Scientist: An aspartate at the end of a helix sits amid the antibody's light-chain loops. What are the molecules?

Colleague: The target is a GntR family transcriptional regulator from Kitasatospora, possibly a single domain, and the binder is an antibody Fv. Every structure and outcome here is computed, not measured.

Scientist: The target sequence is: MAESPINPSAPEWPYEQVAALLAEEIRAGKWTAGSLFATERDLSVRFGVARKTVRAALESLRADGLIYTIPRRGTFVEEPPASKNG

The starting Fv, numbered sequentially along each chain, is: VH: EVQLVESGGDLVKPGGSLKLSCAASGFTVYSSVMSWVRQTPDKRLEWVATIASRSDDTYYPDTVKGRFTISRDNAKNTLYLQMSSLKSEDTAMYYCTRISLWSYGDWTFKIYWGQGTSVTVSS VL: NIMMTQSPSSLAVSAGEKVTMNCKSSQSLYKNTLKTNYLAWYQQKPGQSPKLLIYWASTRHSGVPDRFTGSGSGTDFTLTISSVQTEDLAVYYCHQFLSIYRFTFGGGTKLEIK

So that aspartate is target Asp64. Light-chain Leu34, in CDR-L1, rests against target Arg27. Is L34V predicted to compromise recognition?

Colleague: Yes, severely: no reliable pose emerges. Valine is shorter and branches nearer the backbone, so it may not reach the arginine. The starting design remains the reference, our best so far.

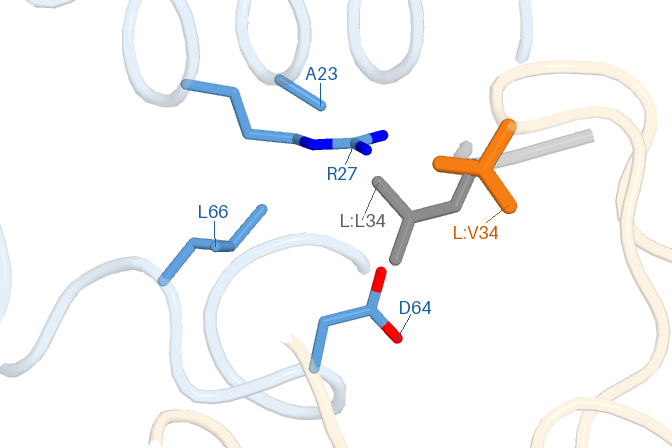
Light-chain L34V overlaid on the reference pose near target Arg27 and Leu66, with the old side chain gray, the new orange and target residues blue. Each close-up shows one of several predicted models, with close polar atoms joined by dashes; a bond that most other predictions lack is treated as absent in the text.

Scientist: Light-chain Tyr101, in CDR-L3, touches target Ala63. With Y101F, would the modelled complex be more or less stable?

Colleague: More stable, so this mutant becomes the reference. Phe101 lies against target Arg62. The hydroxyl had no hydrogen bond to the target, and a plain ring may suit the arginine's hydrocarbon stem.

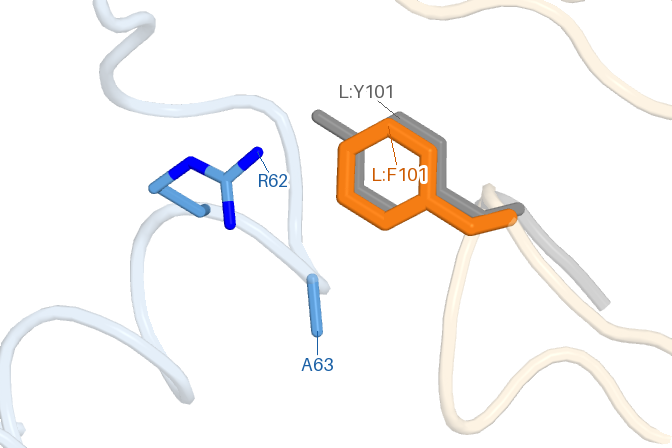
Light-chain Y101F beside target Arg62 and Ala63.

Scientist: In the heavy chain, Asp57 and Ser100 lack steady contacts, while Leu101 grazes target Asp64, Gly65 and Pro81. Is D57L+S100E+L101I a stronger or weaker predicted binder?

Colleague: Weaker, so the reference stays. Leu57 finds no partner, Glu100 brushes target Pro81, and Ile101 meets target Gly65. These contacts don't explain the decline.

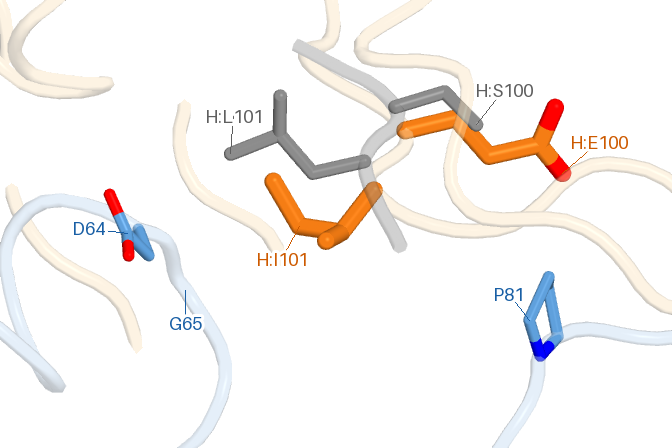
Heavy-chain S100E+L101I near target Asp64, Gly65 and Pro81.

Scientist: Light-chain Thr33 touches target Ala19 and hydrogen-bonds to target Ser60, light-chain Tyr38 bonds to target Asp64, and heavy-chain Asp106 has no steady partner. Does heavy-chain D106G with light-chain T33N+Y38H compromise predicted recognition?

Colleague: No, it is essentially unaffected, and the edits aren't kept. Asn33 bonds to target Ser60, Asp64 and the Ala20 backbone, while His38 only skims Asp64 and Gly106 stays clear. Gains and losses may cancel.

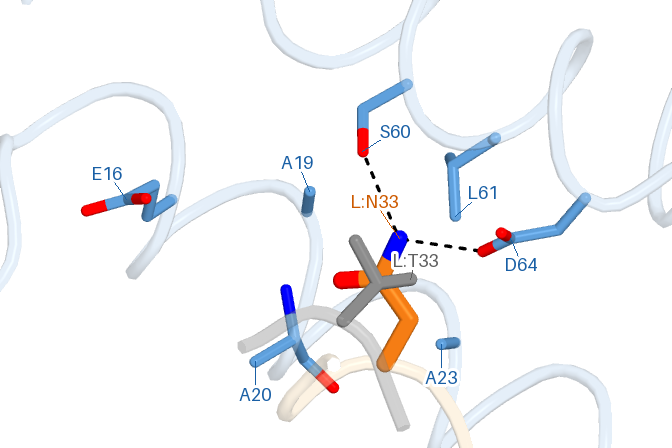
Light-chain T33N among target Ala20, Ser60 and Asp64.

Scientist: Suppose light-chain T33H alone replaces that threonine by target Ala19 and Ser60. Is the computed complex more or less stable?

Colleague: Much less stable. His33 touches target Ala19 and Ala20 and bonds to Asp64, but the Ser60 bond goes and the pose shifts. The ring is probably too bulky between these helices.

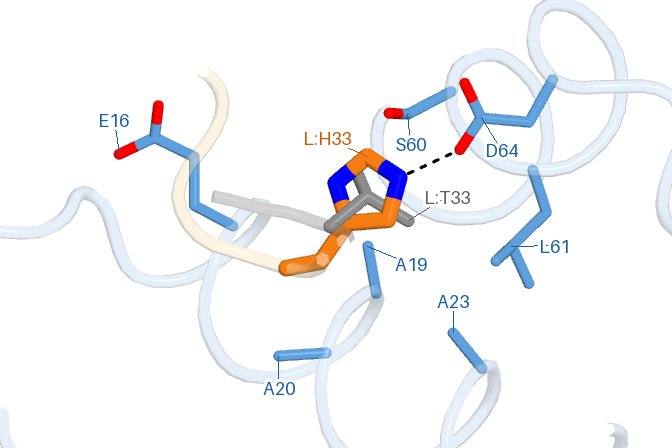
Light-chain T33H among target Ala19, Ala20, Ser60 and Asp64.

Scientist: Heavy-chain Tyr104, in CDR-H3, bonds to the target's Ile26 backbone and contacts Ile26, Arg27 and Pro80. Combine Y104Q with light-chain T33I+Y38K, at the partners of target Ser60 and Asp64. Stronger or weaker?

Colleague: Weaker, by prediction. Gln104 disengages, Lys38 hardly reaches target Asp64, and Ile33 nestles against both helices without hydrogen bonding. Losing polar contacts at both light-chain positions may be costly, but no edit is isolated.

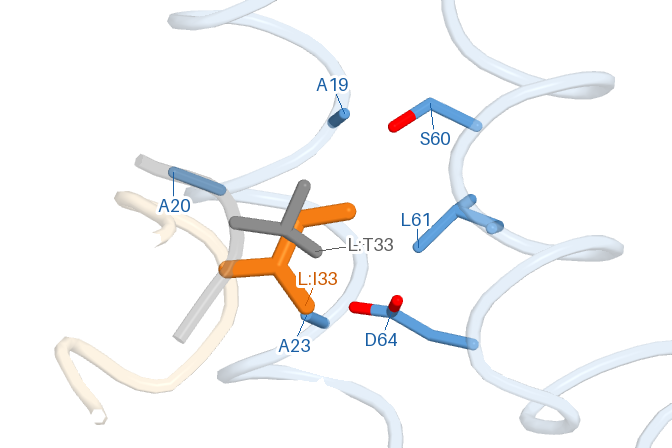
Light-chain T33I among target Ala19, Ala23, Ser60 and Leu61.

Scientist: Does heavy-chain Y104P, replacing that tyrosine by target Ile26, Arg27 and Pro80, compromise recognition?

Colleague: No, predicted recognition is about the same, so the reference stands. Pro104 makes no lasting contact, suggesting that the tyrosine contributes less than its contacts imply.

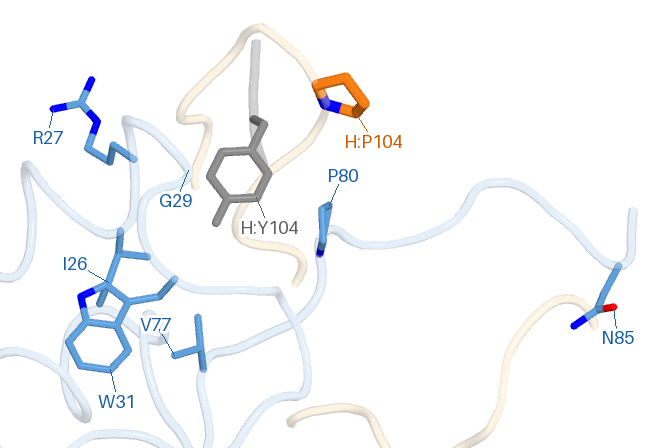
Heavy-chain Y104P near target Ile26, Arg27 and Pro80.

Scientist: Light-chain Y38R swaps the tyrosine bonded to target Asp64. More or less stable?

Colleague: About equally stable in the model, and not carried forward. Arg38 forms a salt bridge with that aspartate, apparently an even trade, perhaps because taking charges out of water has a cost.

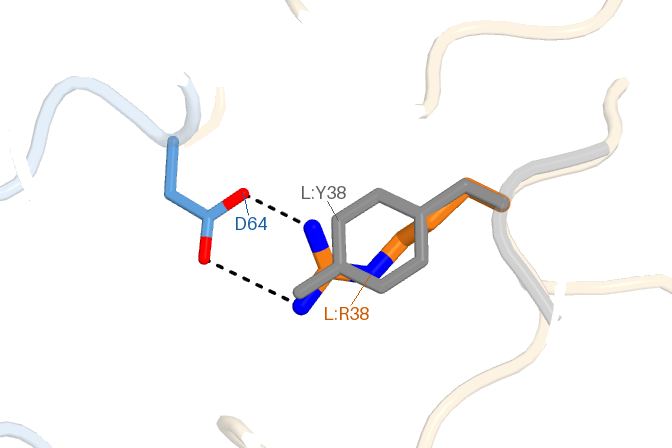
Light-chain Y38R facing target Asp64.

Scientist: Light-chain Asn32 touches target Glu12 and Glu16, bonding to the latter's backbone. Is N32G a stronger or weaker predicted binder?

Colleague: Neither; it is equivalent and isn't kept. Gly32 bonds to target Glu16 through its own backbone, so the asparagine side chain seems dispensable.

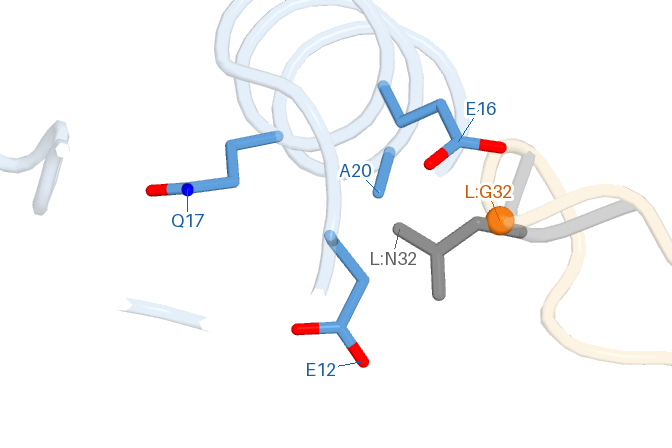
Light-chain N32G near target Glu12 and Glu16.

Scientist: Heavy-chain Ser55, in CDR-H2, touches target Pro71. Does heavy-chain S55T+Y104E with light-chain N32L, also altering contacts with target Ile26 and Glu16, compromise predicted recognition?

Colleague: Yes. Leu32 spreads over target Glu12, Glu16, Gln17 and Ala20, but Thr55 merely grazes target Thr69, Glu104 disengages, and light-chain Phe101 loses target Arg62. Glutamate may be unwelcome near the target's acidic Glu78 and Glu79, though the blame can't be assigned.

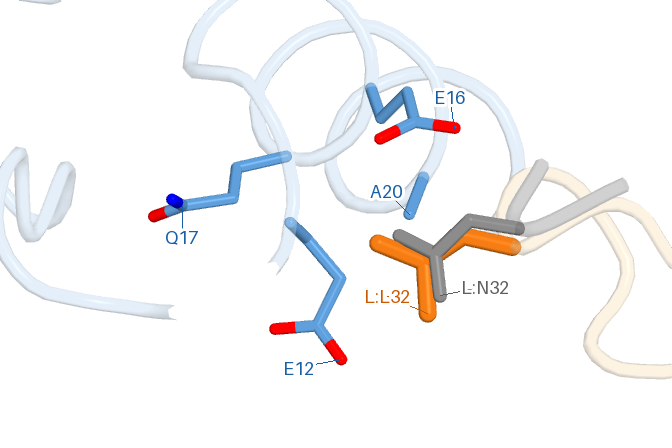
Light-chain N32L against target Glu12, Glu16, Gln17 and Ala20.

Scientist: With heavy-chain Y104I replacing the ring on target Ile26, Arg27 and Pro80, is the modelled complex more or less stable?

Colleague: About equally stable, so the tyrosine stays. Ile104 retains only target Pro80. As with proline, the position looks tolerant.

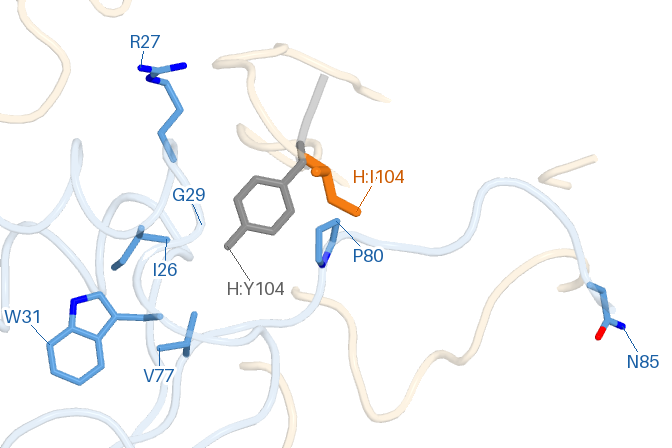
Heavy-chain Y104I near target Ile26, Arg27 and Pro80.

Scientist: Heavy-chain Trp102 lies on target Arg27 and Leu66, heavy-chain Asp106 is unpartnered, and light-chain Asn32 meets target Glu12 and Glu16. Is heavy-chain W102V+D106S with light-chain N32F stronger or weaker?

Colleague: A stronger predicted binder, and the new reference. Phe32 covers target Glu12, Glu16, Gln17 and Ala20, Val102 brushes target Pro81, and Ser106 stays clear. Elsewhere, heavy-chain Trp107 gains target Glu78, heavy-chain Phe109 gains target Gly65, and light-chain Lys35 pairs with target Glu24. The loops may settle better, but Leu32 reached the same residues in a weaker mutant, so the credit belongs to the set.

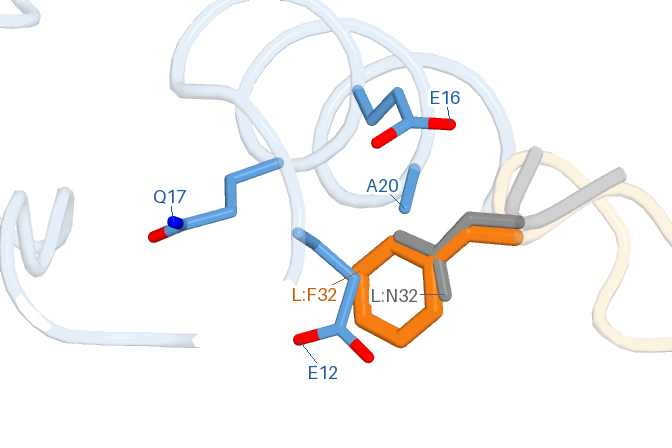
Light-chain N32F against target Glu12, Glu16, Gln17 and Ala20.

Scientist: Light-chain Lys31 forms a salt bridge with target Asp64, light-chain Leu98 skims target Ala63 and Asp64, and heavy-chain Arg98 has no steady target contact. Does heavy-chain R98L with light-chain K31S+L98T compromise predicted recognition?

Colleague: Yes, badly, leaving no dependable pose. Losing the salt bridge is a plausible cause, though the arginine could also be supporting CDR-H3.

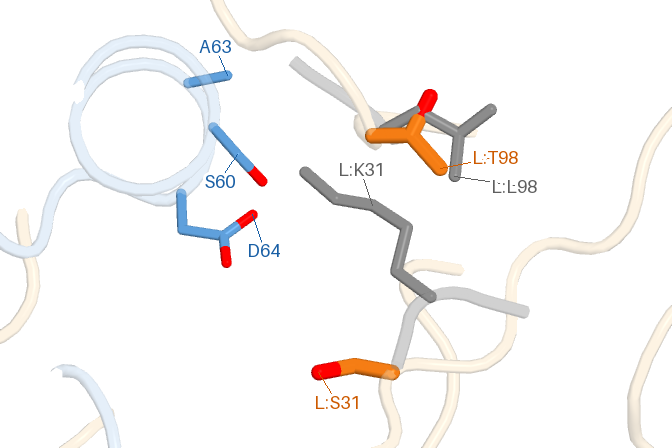
Light-chain K31S+L98T overlaid on the reference pose near target Ser60, Ala63 and Asp64.

Scientist: Light-chain T33S trims the threonine at target Ala19 and Ser60. More or less stable?

Colleague: About equally stable by prediction, so threonine remains. Ser33 keeps target Ala19 and bonds to Asp64 instead of Ser60. Small polar groups seem to fit with either partner.

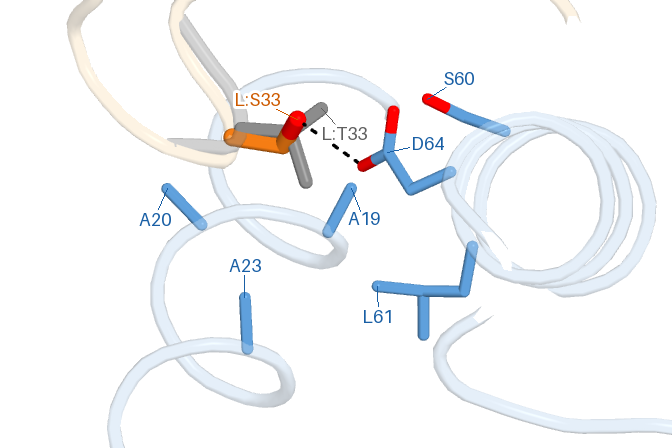
Light-chain T33S among target Ala19, Ser60 and Asp64.

Scientist: Heavy-chain Arg54 lies on target Tyr68 and Ile70 and pairs with Glu78. Heavy-chain Ser55 touches target Pro71, and heavy-chain Trp107 spans target Ile26, Arg27, Leu66 and Glu78. Is R54Y+S55G+W107F stronger or weaker?

Colleague: Far weaker in the prediction, with no trustworthy pose. Removing a charge pair while shrinking a broad aromatic contact probably loosens the heavy chain's hold, although the edits can't be separated.

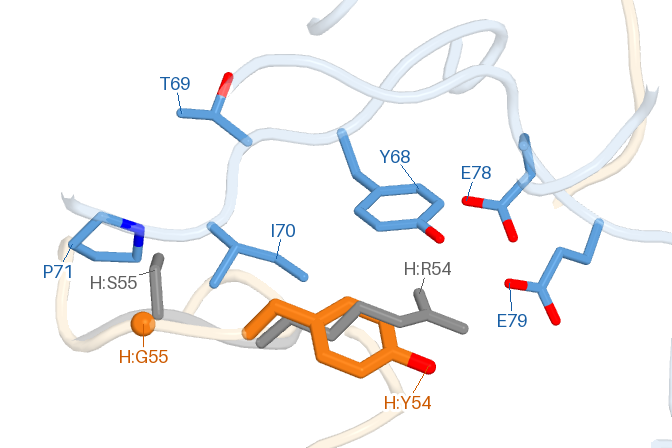
Heavy-chain R54Y+S55G overlaid on the reference pose near target Tyr68, Ile70, Pro71 and Glu78.

Scientist: Which design comes out best?

Colleague: The one with heavy-chain W102V+D106S and light-chain N32F+Y101F. It is predicted to bind far better than the start, with a confidently modelled interface.

Its sequence is: VH: EVQLVESGGDLVKPGGSLKLSCAASGFTVYSSVMSWVRQTPDKRLEWVATIASRSDDTYYPDTVKGRFTISRDNAKNTLYLQMSSLKSEDTAMYYCTRISLVSYGSWTFKIYWGQGTSVTVSS VL: NIMMTQSPSSLAVSAGEKVTMNCKSSQSLYKFTLKTNYLAWYQQKPGQSPKLLIYWASTRHSGVPDRFTGSGSGTDFTLTISSVQTEDLAVYYCHQFLSIFRFTFGGGTKLEIK

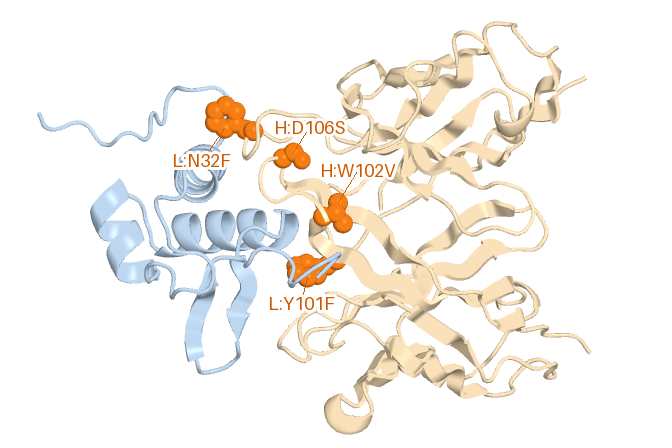
The final complex, with the target pale blue, the binder pale orange and side chains differing from the start as orange spheres.

Scientist: What does this target want from a binder?

Colleague: The predictions favor surrounding target Asp64 with light-chain Lys31 and a hydrogen-bond donor at light-chain 38, tyrosine or arginine. Also in the light chain, they favor leucine at 34 against target Arg27, a small polar residue at 33, and phenylalanine at 101 by target Arg62. Phenylalanine at 32 is supported only alongside heavy-chain Val102 and Ser106.

In the heavy chain, they favor keeping Arg54 against target Glu78 and Trp107 across target Arg27 and Leu66, though that evidence comes from combined edits, while position 104 accepts proline or isoleucine. They disfavor valine at light-chain 34, histidine at light-chain 33, and combinations that remove the salt bridges to target Asp64 or Glu78.